Engineer: How does a helical binder grip a site made mostly of loops, where exposed backbone and small nonpolar patches lie between charged side chains? The target is the MsrB domain of rice chloroplastic peptide methionine sulfoxide reductase B3, and the minibinder has 73 residues.

The target sequence is: EEEWEAILSPEQFRILRLKGTEYPGTGEYDKLFAEGVYECAGCGTPLYKSSTKFNSGCGWPAFYEGFPGAIARTPDPDGRRIEITCAACGGHLGHVFKGEGFNTPTDERHCVNSISLKFIPA

The starting binder is: RHYSADQREVMSMLRRRIRVAMRRLRVVRAQMAGDRRAGLSPQNEIAQEHRRRHIKYRLHRAASRRLLRNLLQ

A model of the two together, with the target as the first chain:
């Protein structure tokens, strides 16, 4: 964690390592639909293709599927939500929701903080 | 062992990331050695930036190796 604090901005550290949440509608990538790849802002691991991003209307970037093996899931302590983290470094991404009825291949919404991501254009 | 096209794609990306991180580590380690030869203090801004990059590249390489290892299981 000290090494992460040395290389991350304070807000990146708050969200990725301390499990904070950016305010809805304020993130850089909320309305971005350009072609490319979203990497973990901490460790650079590829997490999501732009082709899996969709408009959920919820104020955070939403993806229906991550790269194979890239996304780890852990139930929150209160049992209400499922946390998603970068499988490579443990960085907090947000939460995943299932069964909401979006017309996507997986019927999942990976609801991700923009500051947890870095977009790499195609 | 058979991997899906998506698995092969991400594995290719991870292997490239490891190669890039190793190259960057060679460069930054040379920079840090040069900082020491020049007598820069640990508080020097240039020396601190080189140390931050060294940490970053080490962490990036370790993360890519961990995920690649998990996918190869």
């Amino acid at each position: 964690e000290e090494e992460w604090e040395a290389i991350l901005s304070p807000e990146q550290f708050r969200i990725l390592r301390l499990k904070g949440t950016e305010y809805p509608g304020t993130g850089e990538y909320d309305k971005l639909f350009a072609e490319g790849v979203y990497e973990c802002a901490g460790c650079g691991t590829p997490l999501y293709k732009s082709s899996t991003k969709f408009n959920s209307g919820c104020g955070w970037p939403a993806f229906y599927e991550g790269f194979p093996g890239a996304i780890a899931r852990t139930p929150d302590p209160d049992g209400r939500r499922i946390e998603i983290t970068c499988a490579a470094c443990g960085g907090h991404l947000g939460h995943v929701f299932k069964g909401e009825g979006f017309n996507t291949p997986t019927d999942e919404r990976h609801c991700v903080n923009s500051i947890s991501l870095k977009f790499i254009p195609a | 062992r058979h991997y899906s096209a998506d698995q092969r794609e991400v594995m290719s990306m991870l292997r490239r990331r490891i190669r890039v991180a190793m190259r960057r580590l060679r460069v930054v380690r040379a920079q840090m050695a040069g900082d020491r030869r020049a007598g820069l203090s640990p508080q020097n801004e240039i020396a601190q930036e080189h140390r931050r990059r060294h940490i970053k590249y080490r962490l990036h390489r370790a993360a890519s190796r961990r995920l690649l290892r998990n996918l190869l299981q």

Analyst: Nothing here is measured in a lab; structures and outcomes alike are computed. The binder's first helix lies across the target's Pro46, Phe67 and Pro68, with salt bridges to Glu39 and Lys49. Its second helix reaches from the target's Glu3, Trp4 and Ile7 to the loops around Cys43 and Ala88.

Engineer: What happens with Glu9 to Leu, in the binder's first helix?

Analyst: It ranks worse than the start, which remains the current lead. Glutamate forms a salt bridge with the target's Lys49, whereas leucine rests against Phe67. In this setting, the nonpolar contact apparently does not repay the lost charge pair.

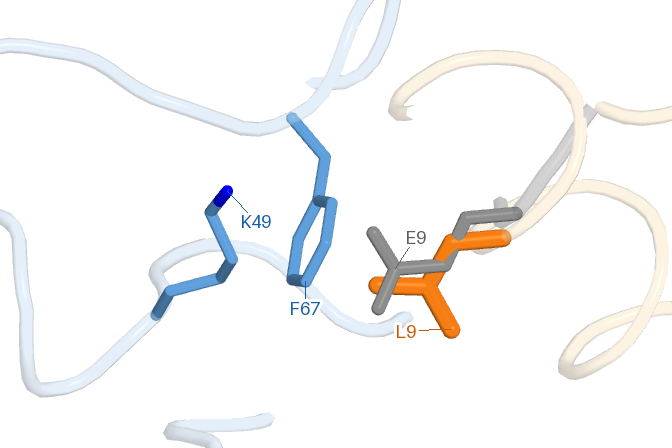
Glu9 to Leu is shown near Lys49 and Phe67, with the old side chain gray, the new one orange and target residues blue. These views use one predicted model apiece and draw its polar contacts as dashes; only those that persist from model to model count as bonds in the text.

Engineer: What about Gln7 to Tyr in the first helix, with Ala63 to Val in the second?

Analyst: That design ranks far worse. In the current lead, Gln7 touches the target's Pro68, and Ala63 sits against its Cys43 and Ala88. Both replacements are bulkier and might crowd the loops, but the variant cannot be placed reliably, and neither mutation can be blamed alone.

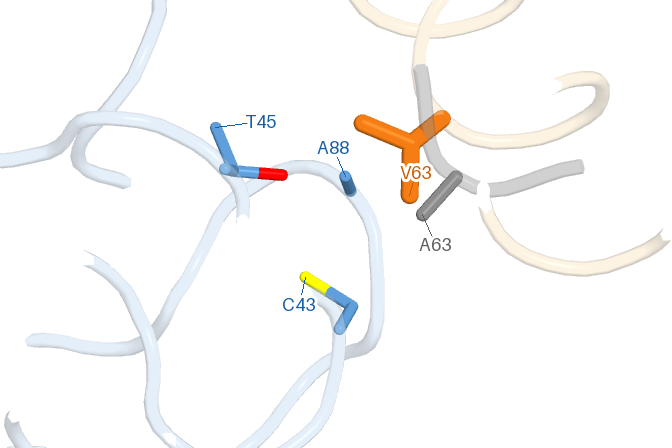
Ala63 to Val is shown with the target's Cys43, Thr45 and Ala88.

Engineer: And Ile55 to Asn with His60 to Ala, both in the second helix?

Analyst: The pair is predicted to diminish binding sharply. Ile55 lies against the target's Glu3 and Ile7, while His60 hydrogen bonds to its Gly42 backbone and touches Cys43. Losing a nonpolar surface and a hydrogen-bonding ring could each matter, though no dependable structure emerges to show how.

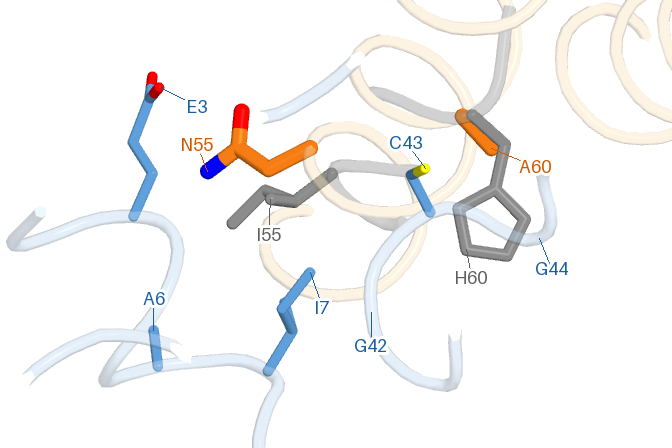
Ile55 to Asn and His60 to Ala appear with target residues including Glu3, Ile7, Gly42 and Cys43.

Engineer: Farther along that helix, how do Arg66 to Met and Leu67 to Ile fare?

Analyst: Together they rank far worse. Arg66 hydrogen bonds to the backbone of the target's Ala88, and Leu67 meets its Gly69 and Ala70. Methionine's side chain cannot donate that bond, and isoleucine branches closer to the helix. Either might be responsible, but the new arrangement is uncertain.

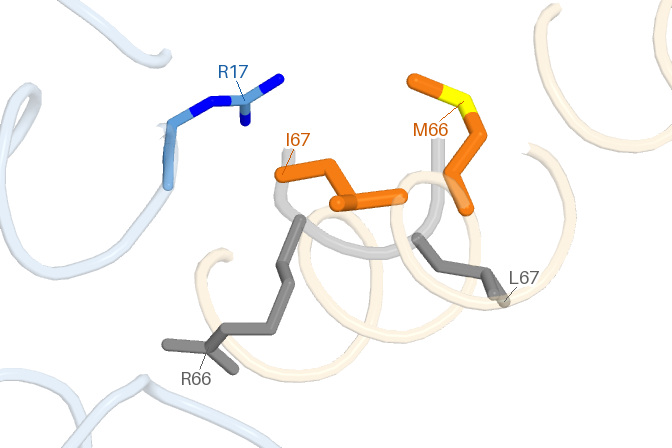
Arg66 to Met and Leu67 to Ile are shown with the target's Arg17, the old binder laid onto the new pose.

Engineer: What does Asp6 to Trp do in the first helix?

Analyst: It is predicted to bind much more weakly. Aspartate pairs with the target's Lys49, despite the like charge of nearby Glu65. Tryptophan gives up that bridge to spread over the target loop from Glu65 to Pro68, while the binder's Met13 loses its contacts with target Val37 and Phe67. The large ring may disturb packing farther along the helix.

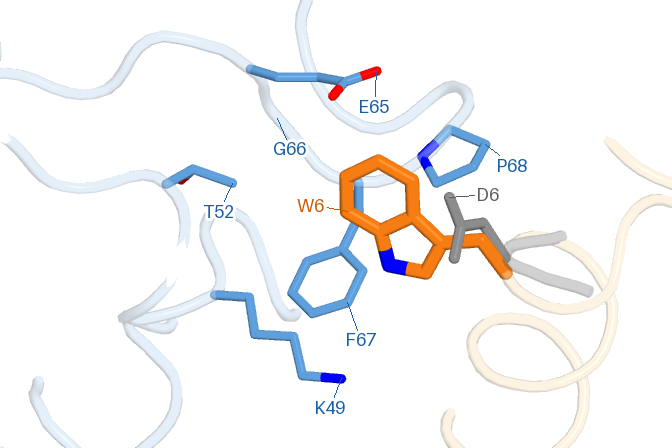
Asp6 to Trp is shown with target residues including Lys49, Glu65, Phe67 and Pro68.

Engineer: How about Arg52 to Ile, in the second helix?

Analyst: It ranks far worse. Arg52 only grazes the target's Ala6 and Ile7, and the isoleucine variant has no trustworthy placement. The contacts do not explain so large a loss.

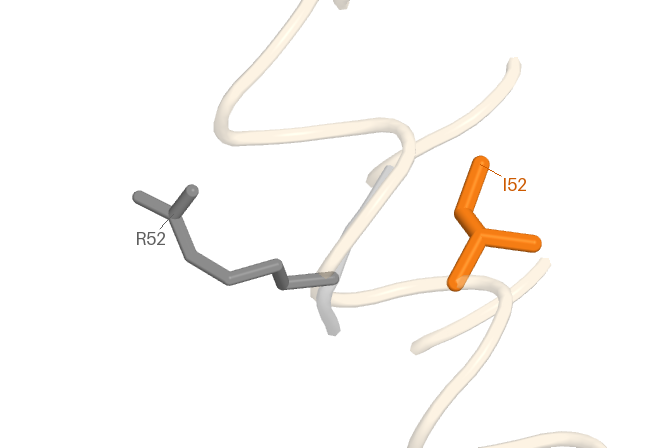
Arg52 to Ile is shown with the old binder laid onto the new pose and no target residue close enough to draw.

Engineer: And Leu67 to Gln?

Analyst: The ranking is about the same, so the start stays the current lead. Leucine's packing against the target's Gly69 and Ala70 gives way to a hydrogen bond with the Gly69 backbone and contact with Ala87 and Ala88. Exposed backbone seems to let a polar side chain serve equally well.

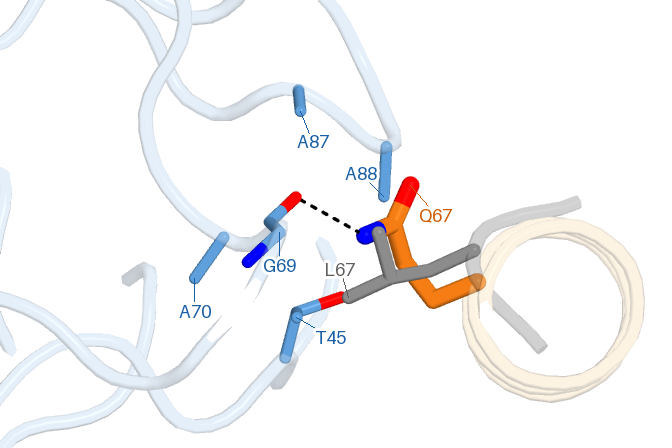
Leu67 to Gln appears with target residues including Gly69, Ala70, Ala87 and Ala88.

Engineer: What follows from Leu59 to Tyr, also in the second helix?

Analyst: Predicted binding is much weaker. Tyrosine keeps leucine's contacts with the target's Glu3 and Trp4 and even adds a hydrogen bond to Glu3. However, the binder's Met13 and Arg17 lose some contacts on the other helix, suggesting that making room for the ring shifts the wider fit.

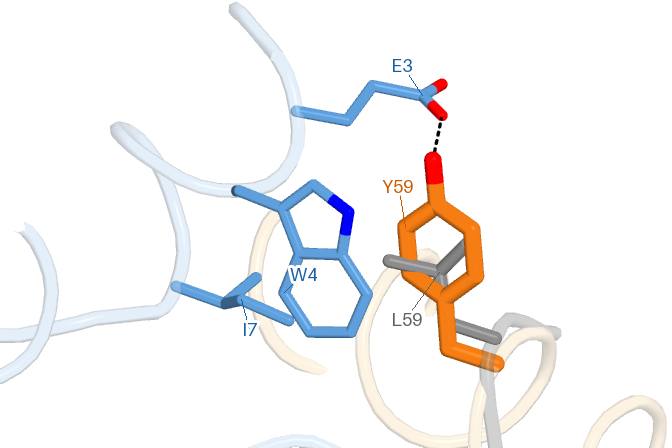
Leu59 to Tyr is shown with the target's Glu3, Trp4 and Ile7.

Engineer: What about Val10 to Leu with Arg17 to Lys, in the first helix?

Analyst: This design ranks better and becomes the current lead, carrying both mutations forward. Leu10 reaches the target's Pro46 as well as the Phe67 that valine touches. Lys17 keeps arginine's salt bridge to target Glu39 and its bond to the Gly44 backbone, though not the bond to Cys43. Fuller coverage of the nonpolar patch is a plausible reason, but the gain belongs to the pair.

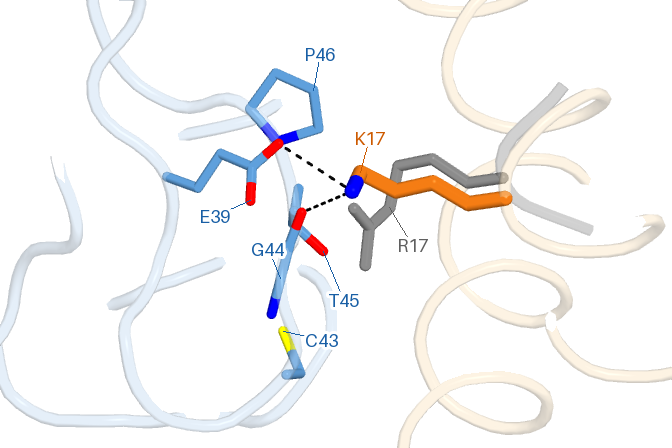
Arg17 to Lys is shown with target residues including Glu39, Cys43, Gly44 and Pro46.

Engineer: On that background, how does Glu9 to Leu do alongside Gln48 to Arg?

Analyst: Predicted binding is essentially unchanged, and neither mutation is kept. Position 9 again loses its bridge to the target's Lys49 while touching Phe67, and position 48, in the second helix, makes no lasting contact either way. The cost of losing Glu9 may depend on the rest of the binder.

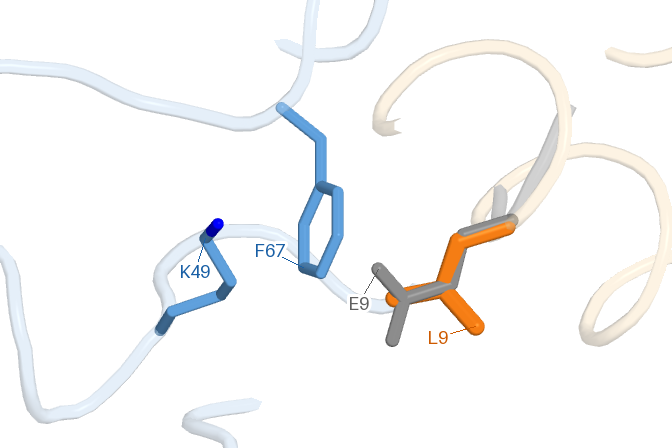
Glu9 to Leu appears beside the target's Lys49 and Phe67.

Engineer: And Arg66 to Lys?

Analyst: It ranks about level with the current lead, so arginine stays. The hydrogen bond to the target's Ala88 backbone disappears, and lysine merely brushes Ala87 and Ala88. That bond seems dispensable in this design.

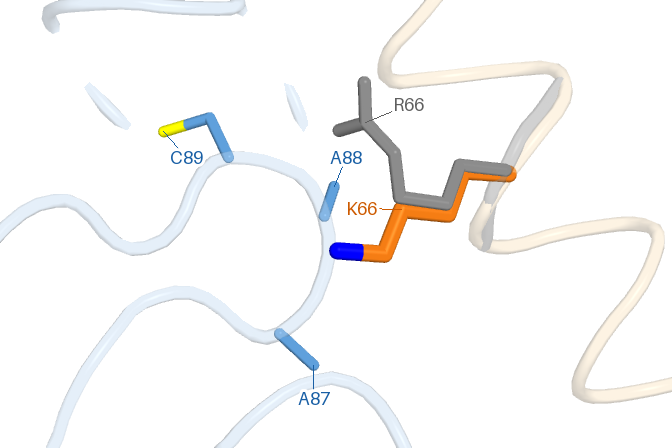
Arg66 to Lys is shown with the target's Ala87, Ala88 and Cys89.

Engineer: What does Asp6 to Ala do?

Analyst: It leaves the ranking about the same and is not adopted. Alanine still touches the target's Pro68, losing both the attraction to Lys49 and the repulsion from Glu65, which may offset each other. This hints that tryptophan's trouble here is bulk, although the backgrounds differ.

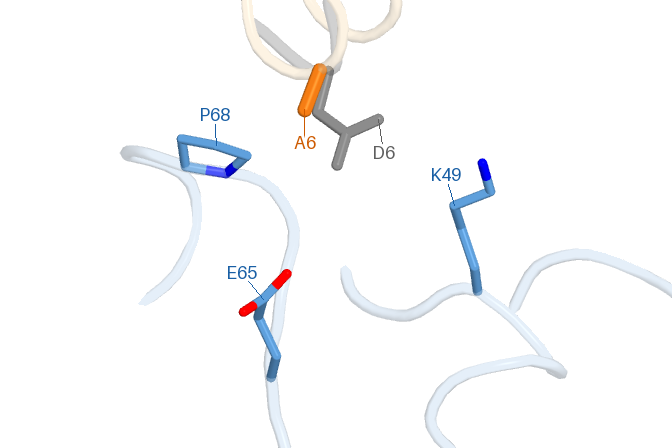
Asp6 to Ala appears with the target's Lys49, Glu65 and Pro68.

Engineer: How does Gln48 to Arg fare alone?

Analyst: There is no appreciable change in rank, and the current lead stands. Neither side chain holds a contact with the target. That makes it less likely that Arg48 hides a penalty when paired with Glu9 to Leu.

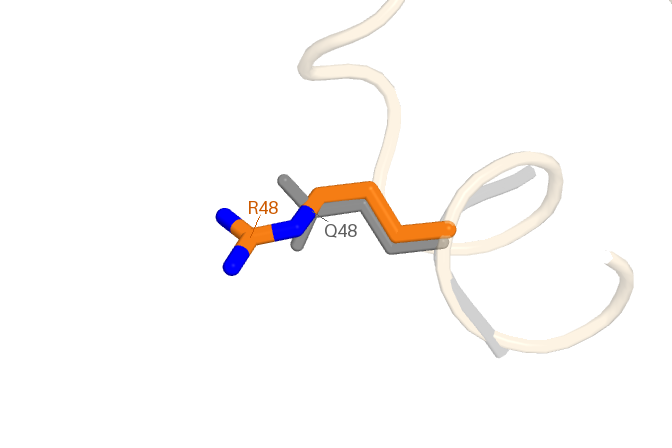
Gln48 to Arg is shown with no target residue close enough to draw.

Engineer: What about Leu10 to Tyr?

Analyst: It is predicted to bind more tightly, and Tyr10 joins Lys17 in the current lead. Tyrosine keeps leucine's contacts with the target's Pro46 and Phe67, extends to Pro68 and Ala70, and hydrogen bonds to the Pro46 backbone. A ring with a polar tip appears to suit this mix of nonpolar surface and open backbone, even though the binder's Asp6 loses its bridge to target Lys49.

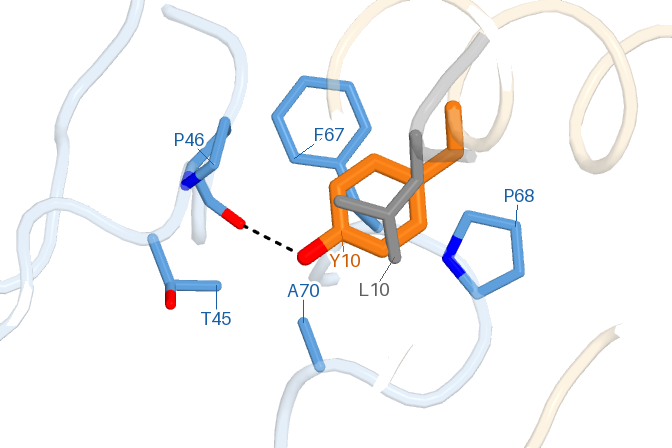
Leu10 to Tyr is shown with target residues including Pro46, Phe67, Pro68 and Ala70.

Engineer: And Glu9 to Leu combined with Tyr10 to Leu?

Analyst: The two rank about the same as the current lead, which keeps Glu9 and Tyr10. Leu10 gives up the backbone bond and wider reach, while Leu9 trades the target's Lys49 for Phe67. The binder's Asp6 regains its bridge to that lysine, which may compensate, but the contacts do not fully explain why removing tyrosine costs so little here.

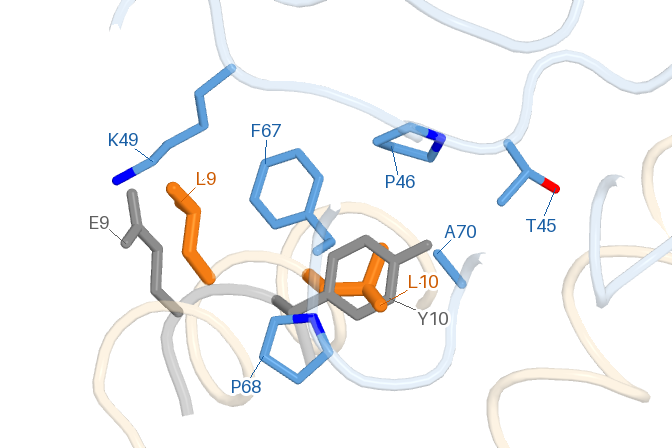
Glu9 to Leu and Tyr10 to Leu appear with target residues including Pro46, Lys49 and Phe67.

Engineer: What happens with Leu59 to Met?

Analyst: Predicted binding holds steady, and leucine stays. In the current lead it touches the target's Trp4, while methionine also reaches Glu3 and Ile7, with no evident benefit. A flexible chain may fit where tyrosine's rigid ring does not.

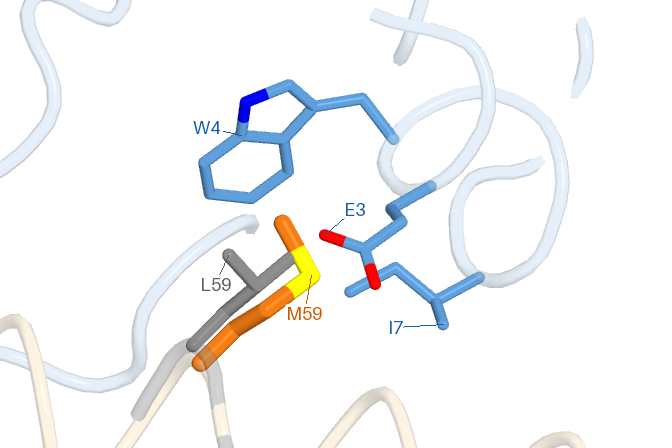
Leu59 to Met is shown with the target's Glu3, Trp4 and Ile7.

Engineer: How about Lys17 to His with Ala63 to Leu?

Analyst: That design ranks far worse. Histidine keeps the bond to the target's Gly44 backbone but loses the salt bridge to Glu39. Leu63 meets target Trp4, Ala88 and Cys89 in place of Cys43, and the binder's Glu9 and Arg58 lose their salt bridges too. Lost charge, added bulk or both could be the cause.

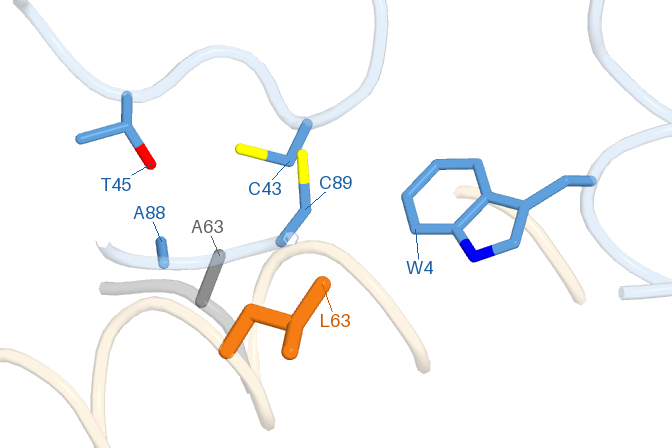
Ala63 to Leu appears with target residues including Trp4, Cys43, Ala88 and Cys89.

Engineer: What does Arg66 to Lys do with Tyr10 present?

Analyst: It is predicted to boost binding slightly, and Lys66 enters the current lead. Lysine keeps arginine's packing and backbone bond at the target's Ala88 and adds a bond to the Ala87 backbone. That may explain the small gain, since lysine only skims this loop in the Leu10 design, where it makes no difference.

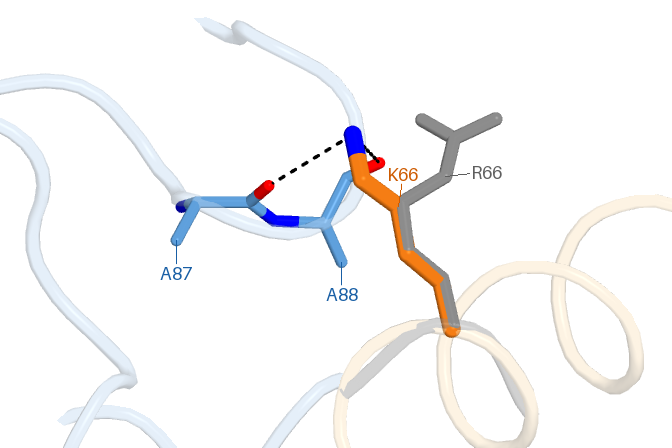
Arg66 to Lys is shown beside the target's Ala87 and Ala88.

Engineer: And Gln7 to Met with Arg52 to Met?

Analyst: The pair is predicted to bind far more weakly. Gln7 rests on the target's Pro68 and Arg52 on its Ala6, but where the methionines sit is unresolved. The loss echoes Arg52 to Ile, although a contribution from position 7 cannot be excluded.

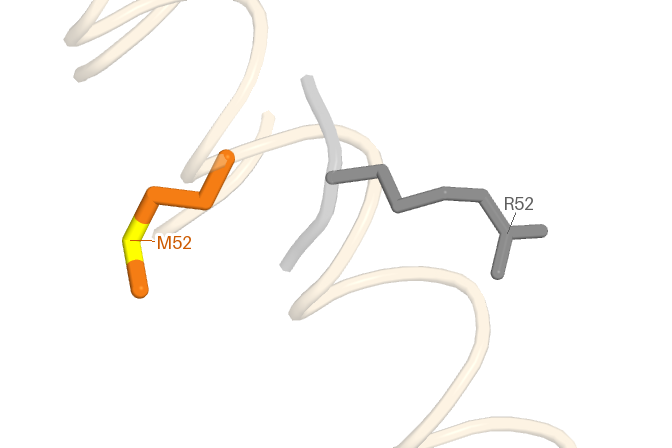
Arg52 to Met is shown with the old binder laid onto the new pose and no target residue close enough to draw.

Engineer: Which design ranks best overall?

Analyst: The one carrying Val10 to Tyr, Arg17 to Lys and Arg66 to Lys. It ranks far better than the start, and its interface is predicted with confidence.

Its sequence is: RHYSADQREYMSMLRRKIRVAMRRLRVVRAQMAGDRRAGLSPQNEIAQEHRRRHIKYRLHRAASRKLLRNLLQ

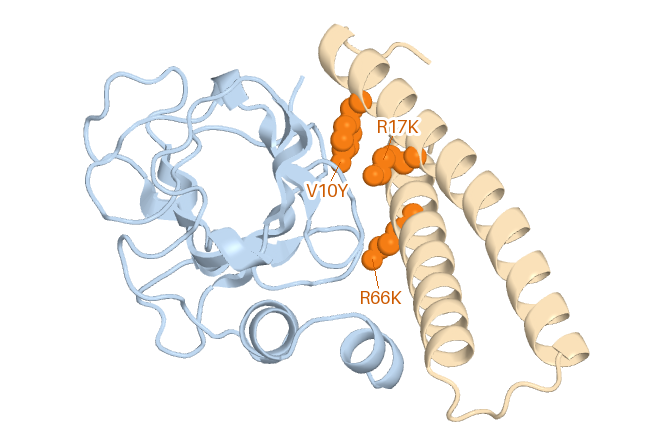
The whole final complex shows the target in pale blue and the binder in pale orange, with side chains that differ from the start as orange spheres.

Engineer: So what does this target want from a binder?

Analyst: On the first helix, the predictions favor covering the target's Pro46 and Phe67 with Met13 and a sizeable residue at position 10, where tyrosine also bonds to backbone. At position 17, they favor a positive side chain that reaches both the target's Glu39 and its Gly44 backbone.

On the second helix, the favored design sets nonpolar Ile55 and Leu59 against the target's N-terminal helix, pairs Arg58 with its Glu3, and keeps Ala63 small beside its Cys43. The binder's His60 and Lys66 supply hydrogen bonds to loop backbone. Arg52 appears worth keeping despite its modest contact. The case for Gln7, Ile55, His60, Ala63 and the charge at position 17 is less certain, because they change only in pairs.

The predictions disfavor tryptophan at binder position 6 and tyrosine at 59, where new local contacts come with losses elsewhere. They tolerate alanine at 6, arginine at 48, methionine at 59 and glutamine at 67, while the value of Glu9 and Lys66 appears to depend on the surrounding design.